Side chain choices for a minibinder against holo-[acyl-carrier-protein] synthase

The target is holo-[acyl-carrier-protein] synthase from Bacilli, represented by this sequence: MIYGIGVDIEEIDRIRKMADRQHFVTKVLTPNEVAVYEALSDKRSAEFLAGRWSAKEAYSKALGTGIGHAVSFQDVEILDDETGKPVLVQHPFEGNGFVSISHTRDLVMTQVLLEGVSEK

The starting design is an 89-residue minibinder: DLSRRIEIYPKDGSLRLDLREGNFRADARLPLSIIGDYEKVVKDLRKRLEELADAAEAGDDKKALKLFLLFTKLLLKIMKEAADADDNQ

Predicted structure:
């Protein structure tokens, strides 16, 4: 029961060149994600922020609502599991969500698949 | 056939893809700056979206997942080719 699929590709330089990055961080990242972000080097933090922003865009595409209407950035939380893989630990969709985040030096690609639960 | 919509169009520096088949959705966005052969990329992406729509219409979740993975591989190829071109500059 695949509900929806979202994919987003972003240029990481949009984050690196951002004049007011701190405002964007507090808007996009949950408090738990901010804690991870603040522990990273400047180089890694830009990649992290771009990845989480892009993944939340992909999530909204999979859900079909866009960010800022039915779902805000704060409603979606993505943290790494013990193996370092990103996991949707909090999200509003009543079903399973799967996320993948990949990047090159300059680009991030994110994917979200939403699966409806079995009816019983 | 008002239940199916496949749109691929440029907007605001990005290529936008929007698939709707009944309640099923697949949406994507990628920067135009990373697309080398525009006509080929659009043709390949449209083919994948049509196949995905067919699987969604049939309710074939296994096929839809396989087609999503192929769609993902195409997007990763586009991204890798853009990265290789930048490295060669």
């Amino acid at each position: 029961m695949i509900y929806g699929i979202g994919v987003d590709i972003e240029e990481i330089d949009r984050i690196r060149k951002m004049a007011d990055r701190q405002h964007f961080v507090t808007k996009v990242l949950t408090p738990n994600e901010v804690a991870v972000y603040e522990a990273l080097s400047d180089k890694r933090s830009a990649e992290f922020l771009a990845g989480r922003w892009s993944a939340k865009e992909a999530y909204s595409k999979a859900l079909g609502t866009g960010i800022g209407h039915a779902v805000s950035f704060q409603d979606v939380e993505i943290l790494d599991d013990e193996t370092g893989k990103p996991v949707l630990v909090q999200h509003p969709f009543e079903g399973n969500g799967f996320v993948s985040i990949s990047h090159t030096r300059d680009l991030v690609m994110t994917q979200v698949l939403l699966e409806g639960v079995s009816e019983k | 056939d008002l239940s199916r919509r496949i749109e691929i169009y440029p907007k605001d520096g990005s290529l936008r893809l929007d698939l709707r088949e009944g309640n099923f959705r697949a949406d994507a966005r990628l920067p135009l700056s990373i697309i080398g052969d525009y006509e080929k990329v659009v043709k390949d992406l449209r083919k994948r979206l049509e196949e995905l729509a067919d699987a969604a219409e049939a309710g074939d979740d296994k096929k839809a997942l396989k087609l999503f993975l192929l769609f993902t591989k195409l997007l990763l190829k586009i991204m890798k080719e853009a990265a290789d071109a930048d490295d060669n500059q």

The site is a largely hydrophobic stretch of the target's β-sheet. Target residues I2, I5, V7 and I9 line the N-terminal strand, with L107, M109, Q111 and L113 alongside and the charged D8, E10, E11 and K61 nearby. The binder lays its third strand against the N-terminal strand, pairing through backbone hydrogen bonds, and rests its second helix on the face of the sheet.

The structures here are computed rather than measured, so every effect on binding is a prediction too. Each variant adds one mutation to the incumbent, the best design so far, and is compared with it.

The first variant, L30E in the binder's third strand, ranks far worse than the starting design. Binder L30 only grazes target I9, yet with glutamate in its place the binder has no reliable placement on the target. A likely reason is that a carboxylate is costly to strip of water and hold beside a hydrophobic surface. Leucine stays.

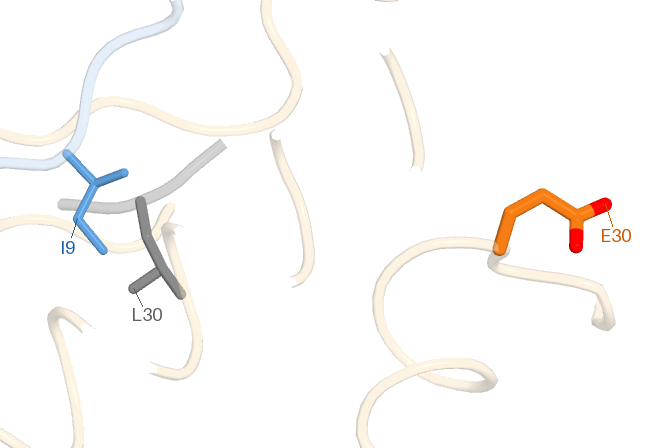
L30E beside target I9, with the variant overlaid on the earlier design's pose, the old side chain in gray, the new one in orange and the target residue in blue. Dashes in these pictures mark polar contacts in a single prediction; only those that persist from model to model count as bonds in the text.

L75R, in the second helix, is expected to make a much weaker binder. The binder's leucine sits against target V7 and M109, while the arginine variant cannot be positioned with confidence. Arginine is long and charged, and these nonpolar neighbors presumably offer nothing to compensate for burying it. The incumbent is unchanged.

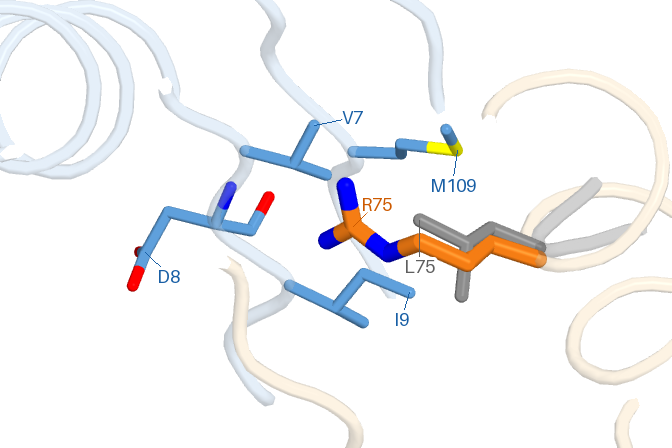
L75R overlaid on the earlier design's pose, with target V7, D8, I9 and M109.

With P31A, the modelled interaction gets far weaker. Binder P31 rests on target I9 near the end of the third strand, and the alanine version yields no trustworthy complex. Proline both offers a nonpolar ring and restricts the backbone, so the loss could come from packing, local shape or both. The proline is kept.

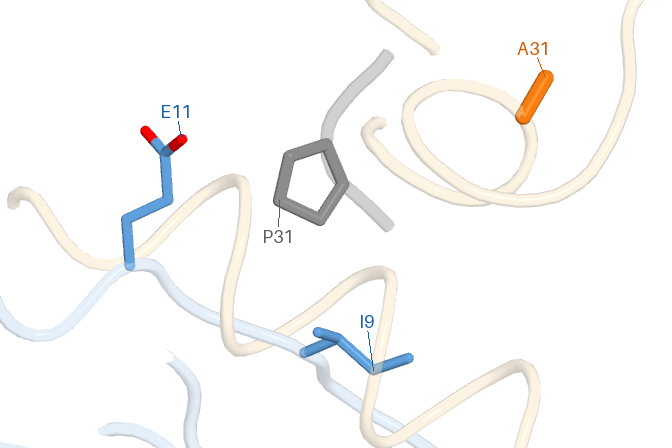
P31A superimposed on the earlier design's pose, near target I9 and E11.

F68W ranks about the same as the incumbent. From the binder's second helix, phenylalanine contacts target I5 and L113. Tryptophan keeps I5, exchanges L113 for V7 and hydrogen bonds to target Q111, while binder T72 picks up contact with target M109. There seems to be room for either aromatic ring, but the rearranged contacts bring no net predicted gain, and the mutation is not adopted.

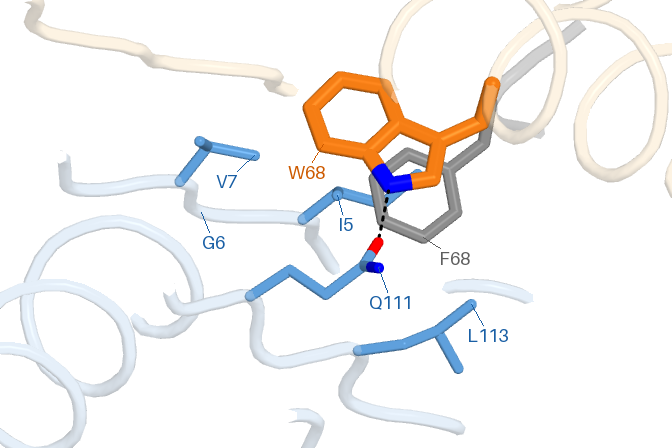
F68W with target I5, G6, V7, Q111 and L113.

D27L is predicted to destabilize the complex severely. Binder D27 lies in the middle of the paired strand, where its backbone hydrogen bonds to target I5 and V7, and it also rests against target K61. With leucine, no dependable binding arrangement emerges. A bulky, greasy side chain may be a poor neighbor for the charged lysine, or may crowd the strand pairing. The incumbent stands.

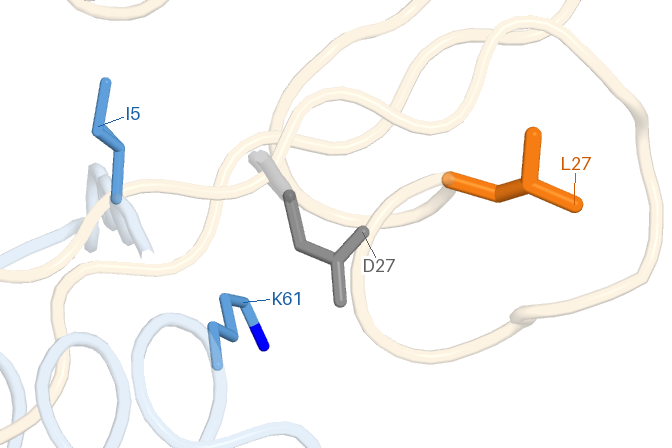
D27L laid over the earlier design's pose, with target I5 and K61.

D61S leaves the modelled interaction essentially unchanged. Binder D61, in the second helix, touches target M1 and hydrogen bonds to its backbone, whereas the shorter serine only brushes target M1 and I2. That bond appears to contribute little, perhaps because a chain terminus tends to be mobile and well hydrated. With nothing gained, aspartate remains.

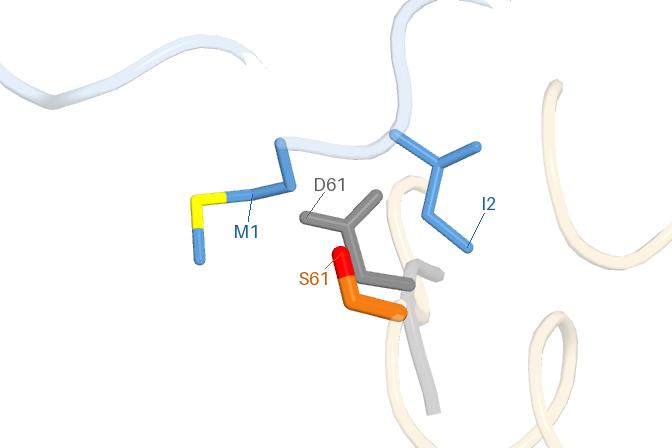
D61S next to target M1 and I2.

The F71H variant ranks worse. Binder F71, also in the second helix, makes only marginal contact with target V7, and the histidine variant's position on the target is uncertain. So faint a contact hardly explains the result. One possibility is that phenylalanine supports the binder's own hydrophobic packing in a way that a smaller, more polar ring cannot. The variant is set aside.

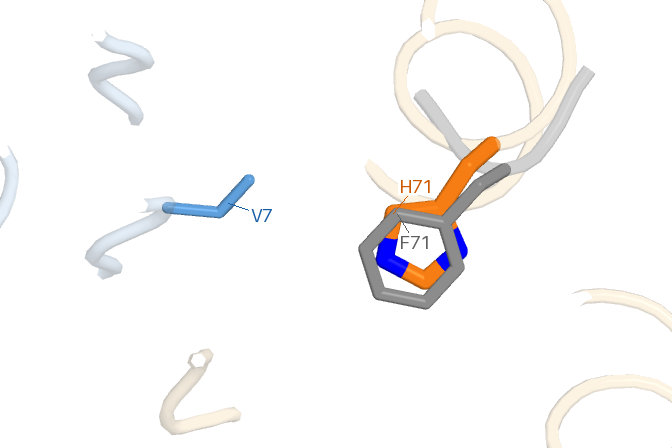
F71H beside target V7.

N23Y is expected to give a far weaker binder. Binder N23, in the loop leading into the third strand, scarcely reaches target Y3, and the tyrosine variant has no convincing docked arrangement. The contacts leave the cause open. Asparagine can adopt turn conformations that most residues find strained, so a large aromatic replacement might distort the entry to the strand. Asparagine is retained.

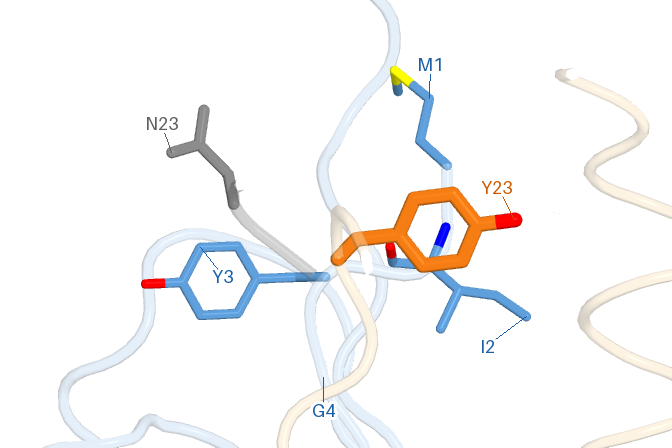
N23Y overlaid on the earlier design's pose, with target M1, I2, Y3 and G4.

With L30W, the modelled interaction gets weaker. The light touch of binder L30 on target I9 gives way to a complex whose geometry is unreliable. Tryptophan is hydrophobic, which may be why it fares less badly than glutamate, but its broad, rigid ring is probably too large for the space. The starting design is still the incumbent.

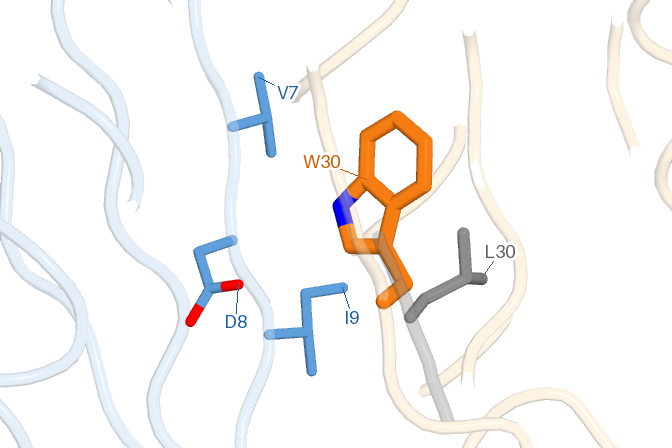
L30W superimposed on the earlier design's pose, with target V7, D8 and I9.

R46K, in the binder's first helix, ranks level with the incumbent. Neither arginine nor lysine makes a lasting contact with the target, and both carry a positive charge. A neutral result fits a conservative exchange away from the interface, and the mutation is not carried forward.

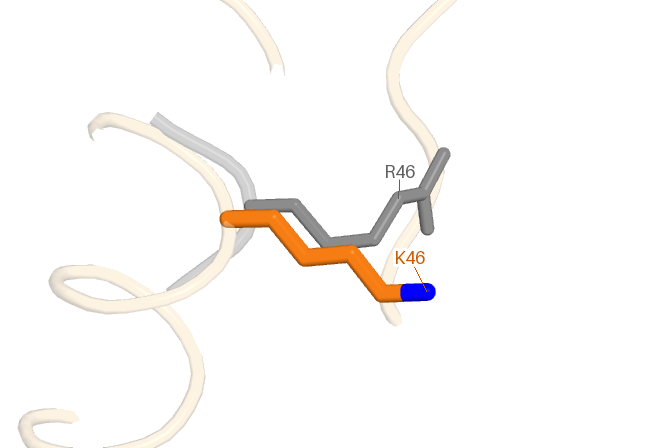
R46K, with no target residue close enough to be drawn.

L30I is predicted to stabilize the complex. Where the binder's leucine only skims target I9, isoleucine packs against it, and the neighboring binder R29 gains a hydrogen bond to the backbone of I9. Isoleucine is the same size as leucine but branches at the β-carbon, a shape well suited to strands. Together with the glutamate and tryptophan results, this suggests a preference for a medium-sized, nonpolar side chain that steadies the strand. The L30I variant becomes the incumbent.

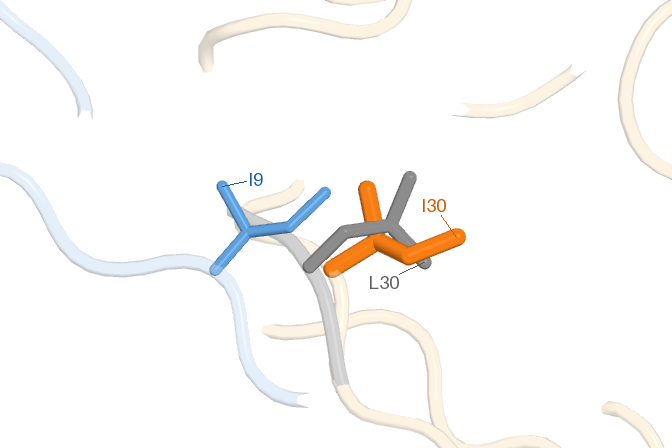
L30I beside target I9.

R25M ranks worse than this new incumbent. There, binder R25 forms backbone hydrogen bonds with target Y3 and I5 and lies against target A62 and G64. Methionine keeps only the G64 contact. Further along the strand, binder R29 loses hydrogen bonds to the backbones of target V7 and I9, although binder D61 gains one to the backbone of target I2. Methionine has the same backbone groups as arginine, so the likely explanation is that the arginine side chain helps seat the whole strand. Arginine stays.

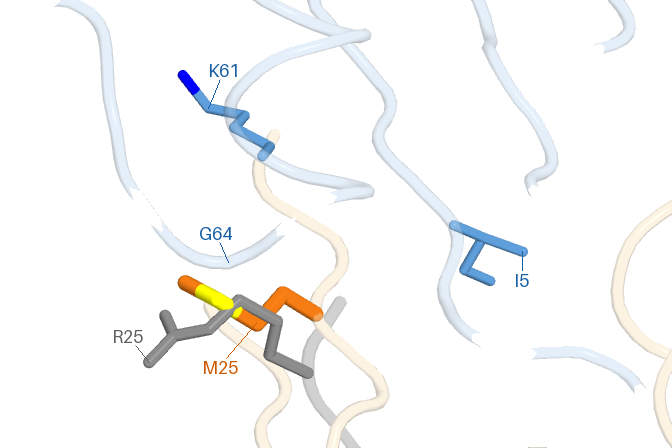
R25M with target I5, K61 and G64, the old binder laid onto the new pose.

The D27S variant is expected to be a stronger binder. Like aspartate, serine pairs through its backbone with target I5 and V7 and touches target K61, so the contacts do not explain the gain. A negative charge is apparently unnecessary here, despite the nearby lysine. Given the leucine result, a reasonable inference is that a small polar side chain fits most easily. D27S joins L30I in the incumbent.

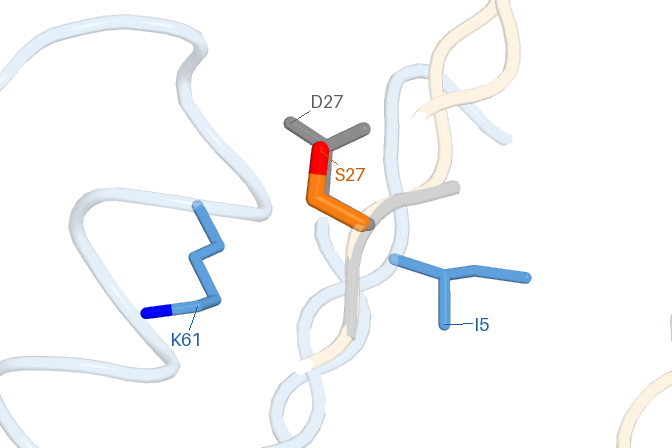
D27S with target I5 and K61.

L67A, in the binder's second helix, ranks better. Neither leucine nor alanine is in consistent contact with the target, so any effect is presumably indirect. Alanine favors helices, and its smaller size might let this one settle differently against the rest of the binder, though the contacts offer no evidence for that. The mutation is carried forward.

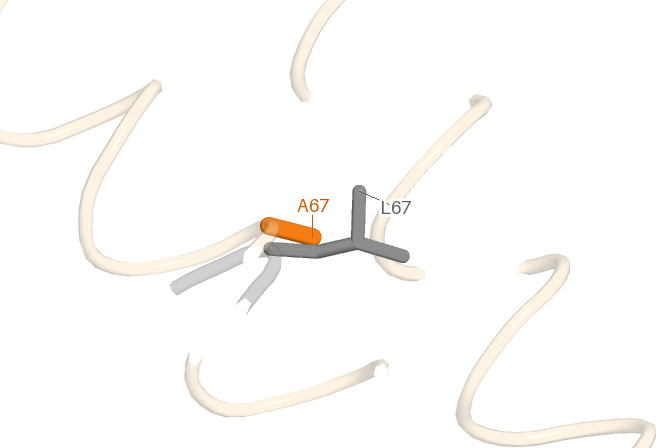
L67A, with no target residue near enough to show.

With A64I, the modelled interaction gets stronger. Binder A64, in the same helix, hardly reaches target I2, while the larger isoleucine sits against it. Elsewhere, binder P31 gains contact with target E11, and binder T72 loses its packing against target Q111. The benefit plausibly comes from covering hydrophobic surface that alanine is too short to cover. The incumbent takes on A64I.

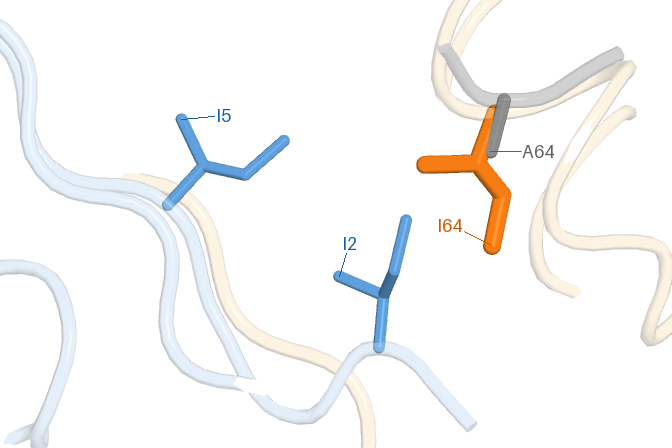
A64I next to target I2 and I5.

A85D makes no appreciable difference to the ranking. This position, near the end of the binder's second helix, has no persistent contact with the target as either alanine or aspartate. The added charge probably points into solvent, and alanine is kept.

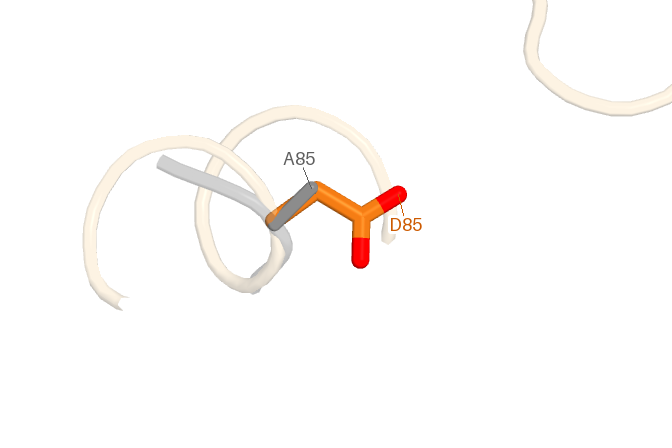
A85D, with no target residue within drawing range.

The best design overall combines L30I, D27S, L67A and A64I. It ranks far better than the start, and its interface is predicted with confidence.

Its sequence is: DLSRRIEIYPKDGSLRLDLREGNFRASARIPLSIIGDYEKVVKDLRKRLEELADAAEAGDDKKILKAFLLFTKLLLKIMKEAADADDNQ

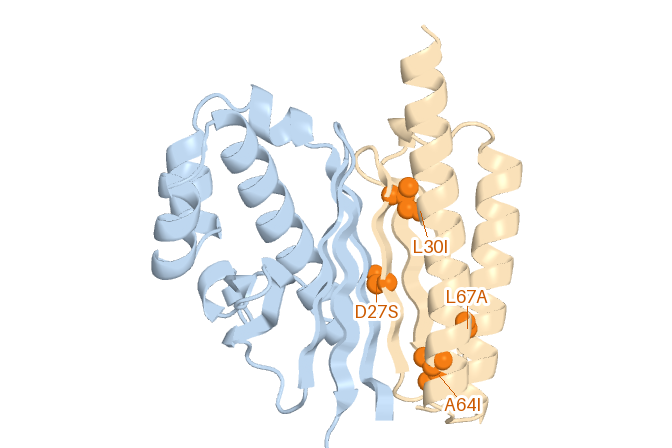
The whole final complex, with the target in pale blue, the binder in pale orange and the side chains that differ from the start as orange spheres.

Against this target, the predictions favor a binder strand that pairs continuously with the target's N-terminal strand. Binder R25, S27 and R29 supply the backbone hydrogen bonds to target Y3, I5, V7 and I9. Side chains along this binder strand matter as well: arginine is preferred to methionine at 25, small polar serine does best at 27, and β-branched isoleucine at 30 and proline at 31 cover target I9. The best design also has salt bridges from binder R29 to target D8 and E10, and from binder D87 to target R105, though no variant tests them directly.

On the binder's second helix, the predictions favor hydrophobic side chains facing the sheet: isoleucine at 64 against target I2, phenylalanine or tryptophan at 68 over target I5 and V7, and leucine at 75 on target V7 and M109. Binder L76 and M79, both untested, extend this patch. Just off the contact surface, the binder does better with alanine at 67, phenylalanine at 71 and asparagine at loop position 23 than with the alternatives tried.

The predictions disfavor charge at the hydrophobic binder positions 30 and 75, bulky replacements at 23, 27 and 30, and loss of the proline at 31. The exchanges tried at 46, 61 and 85 matter little. Light contact with the target, however, is no sign that a position is free to change, since some of the largest predicted losses come at residues that hardly meet it.